# Shaping a nanobody against an mRNA interferase

The target is an mRNA interferase from Bacillota, a type of bacterial toxin that cuts RNA.

Its sequence, which may be one domain of the protein: MFPKRGELWWANLGQGSGSEQQGTRPVLIIQNNVGNRFSTTTIVAAITDADKKPIPTHVQLGNDNGLPNSSTVMLEQIRTIDKERLESKIGDLSQTDMRLISKAIRISVGLVDDW

The starting nanobody: QVQLVESGGGLVQPGGSLRLSCAASGSISSSYVMGWYRQAPGKQRELVAHIKSDGSTNYADSVKGRFTISRDNAKNTVYLQMNSLKPEDTAVYYCNEQGREYDSSGNPTGYGKVSWGQGTQVTVSS

Predicted structure:
């Protein structure tokens, strides 16, 4: 069993510094599934239910993904974590939401302009 | 930090029912979200259901129509009524409480800490 791209998980992010996300938080798995299967680590994006100003690297999620509140994925807050930090699976994003996530990732890492 | 203790697990035949209870050490009336998760042998722990402070609920597709989550704030207890049980429902069931973070002005700033119980075994077998 391995975490798959597009899955939502509670993850233990530990202690952070300043404005960093810390503690157990929801995350989105964004790493490709070859990496998810064979690596000890995965790549995640942070999720919040706080109101956020719209910017191109934020994706407002739709419904029926298992999160208790309307939530935003922040693709500017990507990090590598050990898979052991993943605690419990919350649910899966729709294909529609994952297309938006993929676009926001490309913007966040400078592969396309964010006009 | 709230401590959580699950009870009500056991052995039941397919098609049977069980009611799980999750007792909290403190008030759950202000708890942001209470939930049930399960972990089957060799599988990842996954969401079953959650209930918010306003009473709204969400269920995993695999349990919709069969399971009902509820809360009794006066008893500081969350329940999972499990009907029409199937062998694939066999798992350790965990209760959790999920908080919310706020700034000094009381505005929400994000998802907060999650607290877990120790789990209760449910076995569905003939």
């Amino acid at each position: 069993m391995f975490p798959k791209r597009g899955e939502l998980w509670w993850a233990n992010l530990g202690q952070g510094s300043g404005s960093e996300q810390q503690g157990t938080r929801p995350v989105l798995i964004i790493q490709n599934n070859v990496g998810n299967r064979f690596s000890t680590t995965t790549i995640v994006a942070a999720i919040t239910d706080a109101d956020k100003k719209p910017i191109p690297t934020h994706v407002q999620l739709g419904n029926d993904n298992g999160l208790p509140n309307s939530s935003t994925v922040m693709l500017e807050q990507i990090r590598t974590i050990d898979k052991e930090r993943l605690e419990s699976k919350i649910g899966d994003l729709s294909q529609t939401d994952m297309r938006l996530i993929s676009k926001a990732i490309r913007i966040s890492v400078g592969l396309v302009d964010d006009w | 930090q709230v401590q959580l203790v699950e009870s009500g697990g056991g052995l039941v035949q397919p098609g049977g029912s069980l009611r799980l209870s999750c007792a909290a050490s403190g008030s759950i009336s202000s708890s942001y979200v209470m939930g049930w998760y399960r972990q089957a042998p060799g599988k990842q722990r996954e969401l079953v259901a959650h209930i918010k402070s306003d009473g709204s609920t969400n269920y995993a597709d695999s349990v919709k129509g069969r399971f009902t989550i509820s809360r009794d704030n006066a008893k500081n207890t969350v329940y999972l009524q499990m009907n029409s049980l199937k062998p694939e429902d066999t798992a350790v069931y965990y209760c959790n409480e999920q908080g919310r973070e706020y700034d000094s002005s009381g505005n929400p700033t994000g998802y907060g800490k999650v607290s877990w119980g120790q789990g209760t075994q449910v076995t569905v077998s003939s």

The site spans strands and loops. The target's strands present the aromatic ring of W10, the positive charge of R25 and an exposed edge at S88 to I90. Its loops supply the acidic D49 and a stretch from D64 to S71 that includes P68. Nothing here is measured in a lab: structures and outcomes alike are computed predictions.

Each design makes substitutions in the baseline, the best nanobody so far. Substituted positions always belong to the binder and are numbered sequentially, without an antibody numbering scheme.

## The CDRs around target R25, D49 and P68

Design 1 combines K to W at position 52 in CDR2 with E to Q at position 101 in CDR3, and scores far below the baseline. Binder K52 hydrogen-bonds to target N69 and the P68 backbone, while binder E101 forms a salt bridge with target R25. With both charges removed and a bulky ring added, the model cannot place the nanobody reliably. Either substitution could be responsible.

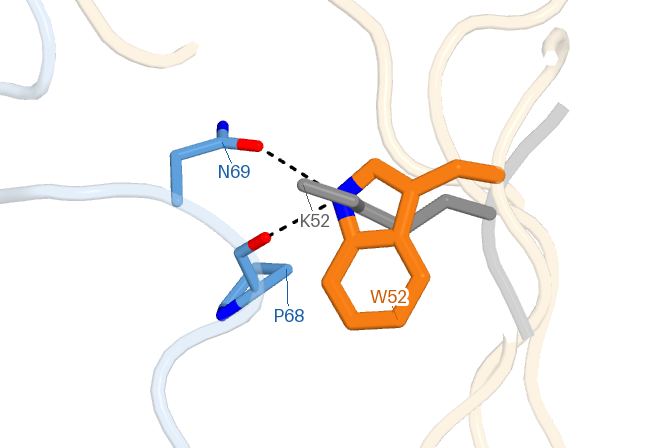
K to W at position 52 beside target P68 and N69, with the old side chain gray, the new one orange and target residues blue. In every panel, a dashed line is a polar contact in that particular model; the discussion ignores those that don't recur across predictions.

Design 2 makes T to S at position 109 and Y to L at position 111, both in CDR3, for a large predicted loss. Binder T109 only grazes the target. Binder Y111, however, nestles among target W10, P26, T48, D49 and P68, and hydrogen-bonds to S71 and the N69 backbone. Leucine lacks both ring and hydroxyl, making it the likelier cause, though no dependable structure emerges to check.

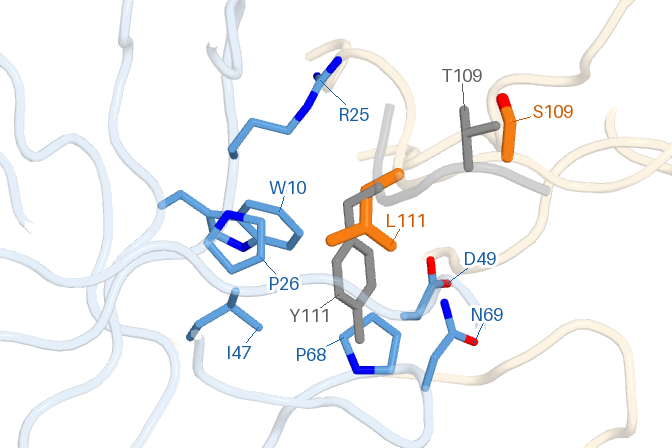
Y to L at position 111 and T to S at position 109, with target W10, R25, D49 and P68.

Design 3 pairs Y to L at position 111 with V to Y at position 114, and is much less likely to bind, by the model. Binder V114 in CDR3 rests against target W10 and T24, where tyrosine might be too bulky. The modelled complex is too uncertain to separate that from the loss of Y111.

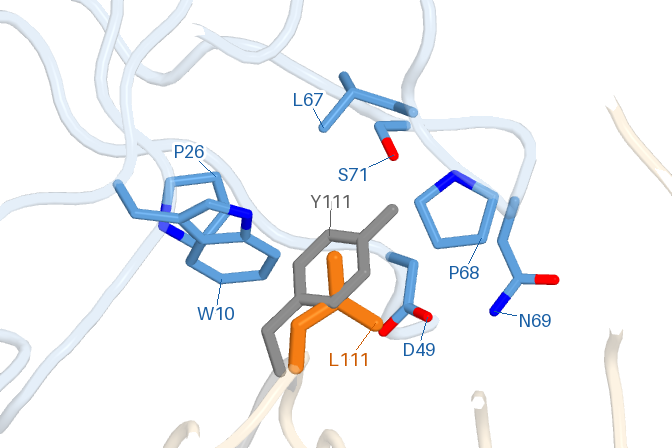
Y to L at position 111 among target W10, P26, P68 and S71.

In design 4, Y to Q at position 111 alone scores below the baseline. Glutamine still lies against target R25, P26 and D49, but gives up W10, T48 and P68, along with the hydrogen bonds to D49, N69 and S71. A flexible polar chain apparently cannot replace a ring that fills the pocket and holds a hydroxyl in place.

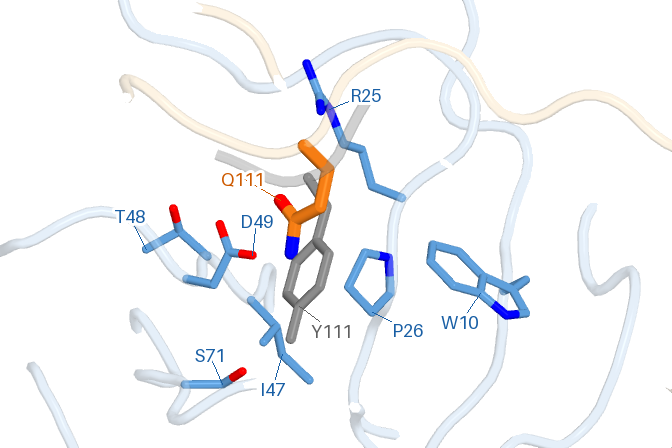
Y to Q at position 111 with target W10, R25, P26 and D49.

Design 5, E to D at position 101 with Y to L at position 111, is expected to hurt badly. Aspartate keeps the negative charge but has less reach toward target R25. No trustworthy arrangement is predicted, as in the other designs with binder L111, so the aspartate's own effect is unknown.

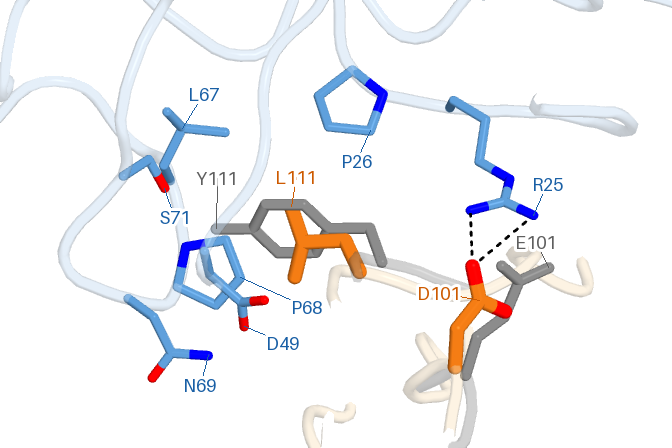
Y to L at position 111 and E to D at position 101, near target R25, D49 and P68.

Design 6 brings Y to W at position 32 in CDR1 together with Y to V at position 111, and the predicted loss is large. Binder Y32 hydrogen-bonds to target D49 and N69. Tryptophan lacks its hydroxyl, and valine is far shorter than the tyrosine it replaces, but the new contacts cannot be read with confidence.

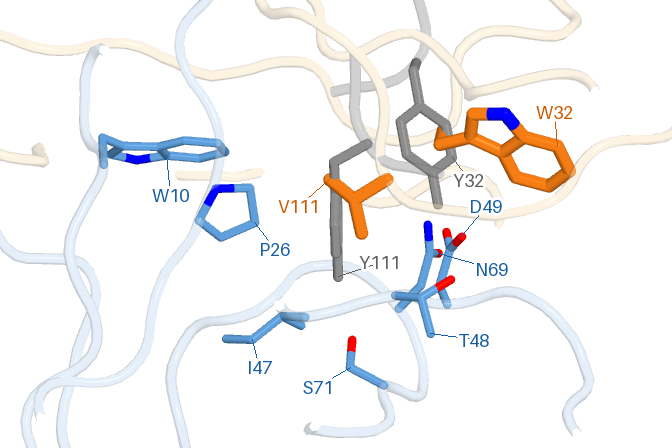
Y to V at position 111 and Y to W at position 32, with target W10, D49 and N69.

## The patch around target W10 and P68

Design 7, K to I at position 113 in CDR3, scores about level with the baseline. Where lysine only brushes target R25, isoleucine meets W10 and T24 and makes a backbone hydrogen bond with T24. Binder E101 and T109 also gain contacts, but Y111 loses some with target T48, D49 and N69. These shifts may cancel, and the substitution is not kept.

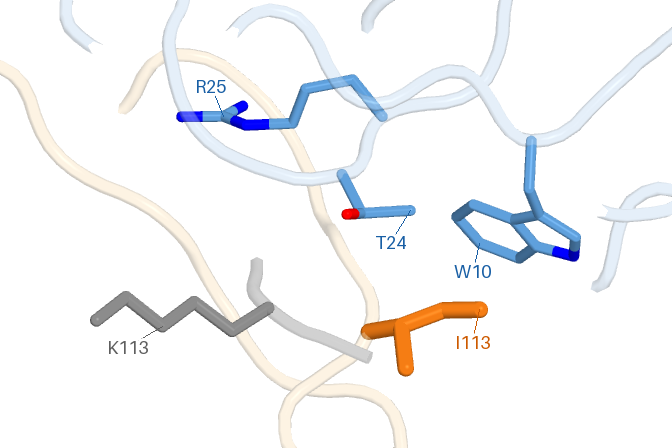
K to I at position 113 beside target W10, T24 and R25.

With H to M at position 50 in CDR2, design 8 is a predicted loss. Histidine touches target P68 and hydrogen-bonds to the G66 backbone. Methionine lies against both residues but drops the hydrogen bond, suggesting that this exposed backbone prefers a polar partner here.

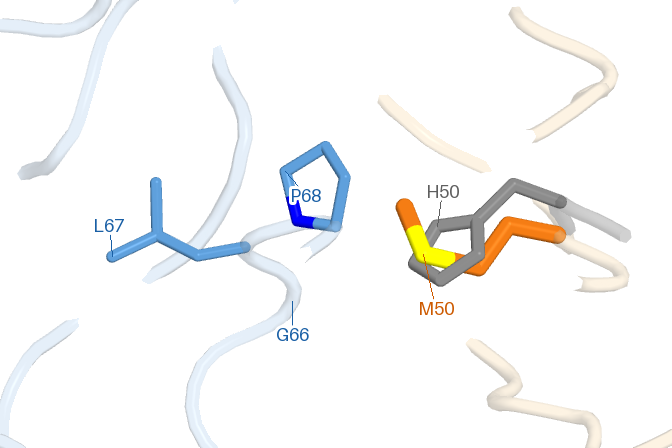
H to M at position 50 beside target G66, L67 and P68.

Design 9 makes Q to I at position 98, at the base of CDR3, and scores above the baseline. Both side chains contact target W10, but hydrophobic isoleucine probably suits the ring better than a polar amide does. Elsewhere, hydrogen bonds appear from binder N58 to the target G66 backbone and from the binder T109 backbone to target T48. This design becomes the baseline.

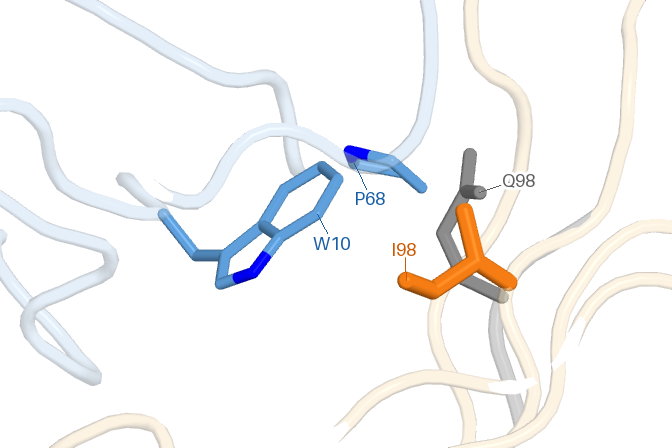
Q to I at position 98 with target W10 and P68.

Design 10 combines V to P at position 33 in CDR1 with I to L at position 98, and is less likely to bind, by the model. Proline keeps the contact with target P68, and leucine reaches both W10 and P68. Although binder H50 and K52 gain contacts, Y32 loses its hydrogen bonds to target D49 and N69, and binder K52 loses its bond to N69. Proline may reshape CDR1, but neither substitution is tested alone.

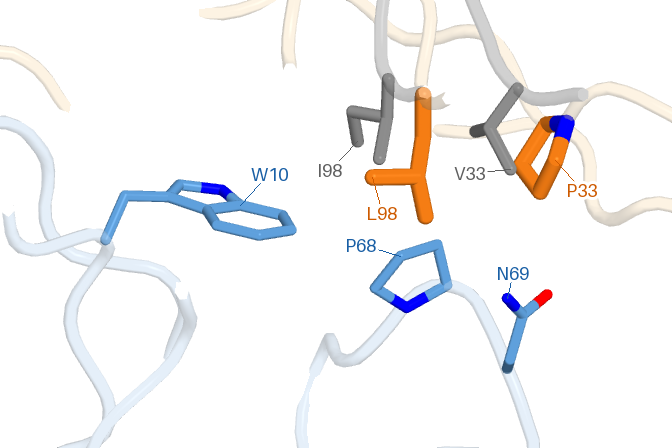
I to L at position 98 and V to P at position 33, near target W10, P68 and N69.

## The charges at target D49 and R25

In design 11, R to L at position 100 in CDR3 is expected to hurt severely. Arginine forms a salt bridge with target D49, whereas leucine finds no lasting contact. Binder N58 also loses its hydrogen bond to target G66. The simplest reading is that the target's aspartate needs a positive partner.

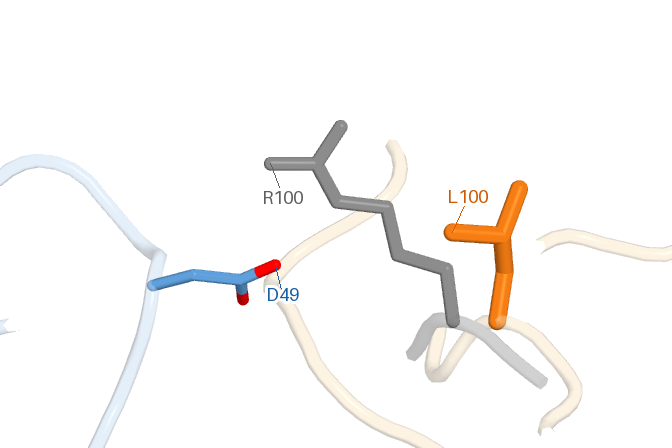
R to L at position 100 beside target D49.

Design 12, G to K at position 110 in CDR3, scores far below the baseline. Glycine sits lightly against target T48, D49 and A50, while lysine brings a positive charge close to target R25. Repulsion is a plausible cause, as is the loss of glycine's backbone freedom. Binder Y111 gains contact with target N69, but binder N58 again loses its bond to target G66.

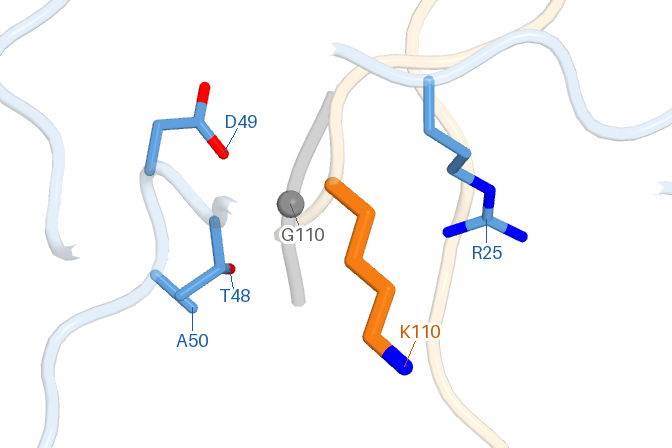
G to K at position 110 with target R25, T48, D49 and A50.

## The target's D64 to S71 loop and the adjoining pocket

Design 13 makes N to F at position 58 in CDR2 and V to P at position 114, for a predicted gain. Asparagine's hydrogen bonds to the target G66 and L67 backbone give way to a ring spread across D64, N65 and G66. Proline stays on target W10 and may stiffen CDR3. It leaves target T24, which binder K113 now touches, and binder K52 gains contacts with target P68. The credit cannot be divided, and both substitutions join I98 in the baseline.

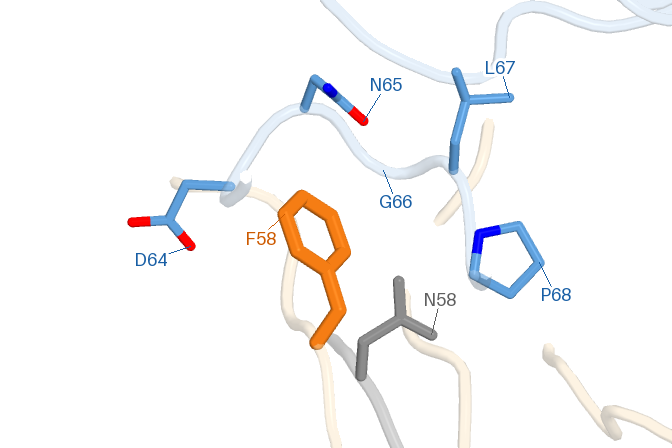
N to F at position 58 beside target D64, N65 and G66.

Design 14 takes F to N at position 58 and Y to W at position 111, and is far less likely to bind, by the model. The restored asparagine hardly reaches target D64 and G66. Tryptophan keeps most of tyrosine's packing but none of its hydrogen bonds to target D49, N69 and S71. Aromatic bulk alone seems insufficient, although the reversal at position 58 may share the blame.

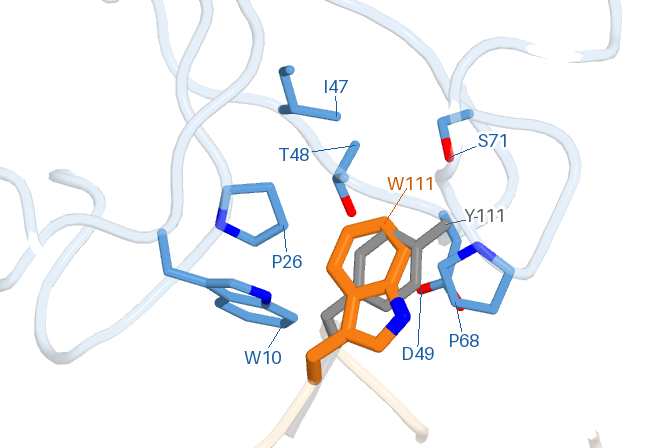
Y to W at position 111 among target W10, P26, I47, P68 and S71.

Design 15, R to K at position 100 with Y to V at position 111, scores below the baseline. Lysine keeps the charge yet loses the salt bridge to target D49, only skimming N69. Valine touches target W10 and P68 but misses much of the pocket, including the hydrogen bonds to N69 and S71. Binder H50, K52 and T109 also lose contacts. Shorter reach at either position could explain the result.

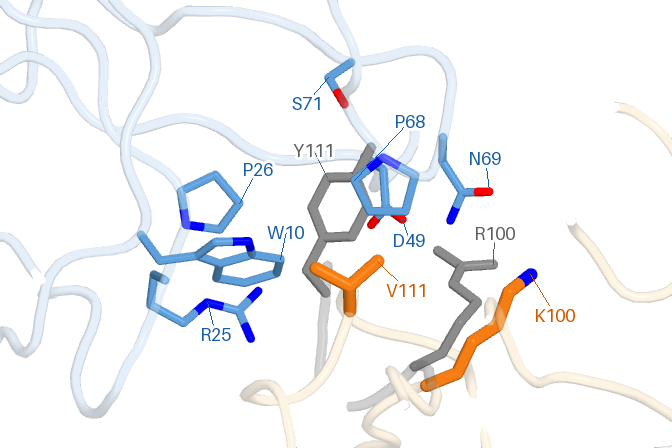
Y to V at position 111 and R to K at position 100, with target W10, D49, P68 and N69.

## What this target wants from a binder

The best overall is design 13, which scores far above the start. It carries N to F at position 58, Q to I at position 98 and V to P at position 114, and its interface is predicted with confidence.

Its sequence: QVQLVESGGGLVQPGGSLRLSCAASGSISSSYVMGWYRQAPGKQRELVAHIKSDGSTFYADSVKGRFTISRDNAKNTVYLQMNSLKPEDTAVYYCNEIGREYDSSGNPTGYGKPSWGQGTQVTVSS

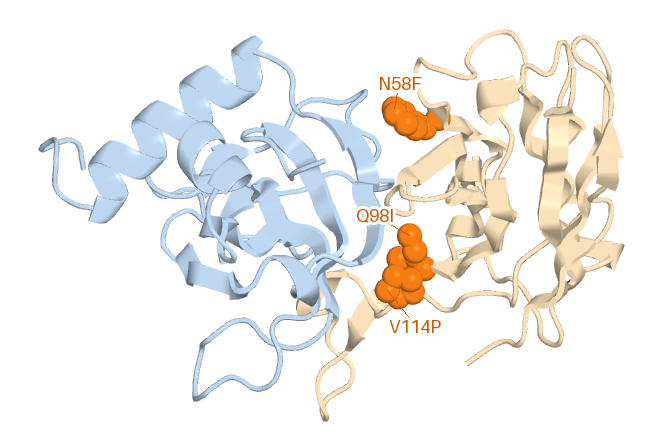
The final complex, with the target pale blue, the binder pale orange and side chains that differ from the start as orange spheres.

The predictions favor tyrosine at binder position 111, combining ring packing with hydrogen bonds to target N69 and S71. Every design that replaces it scores lower. They also favor matched charges, with binder R100 facing target D49 and, less certainly, binder E101 facing target R25.

Against target W10, the model prefers hydrophobic isoleucine to glutamine at position 98, and it favors binder F58 and P114 as a pair. The target's G66 to N69 backbone and side chains appear to need polar partners too, supplied by binder H50 and probably K52. Framework residues Y37, R45, L47 and W116 cover the target's S88 to I90 edge, though no substitution tests them.

The predictions argue against replacing binder Y111 or R100, putting lysine at position 110 near target R25, or trading the hydrogen bond of binder H50 for methionine's packing.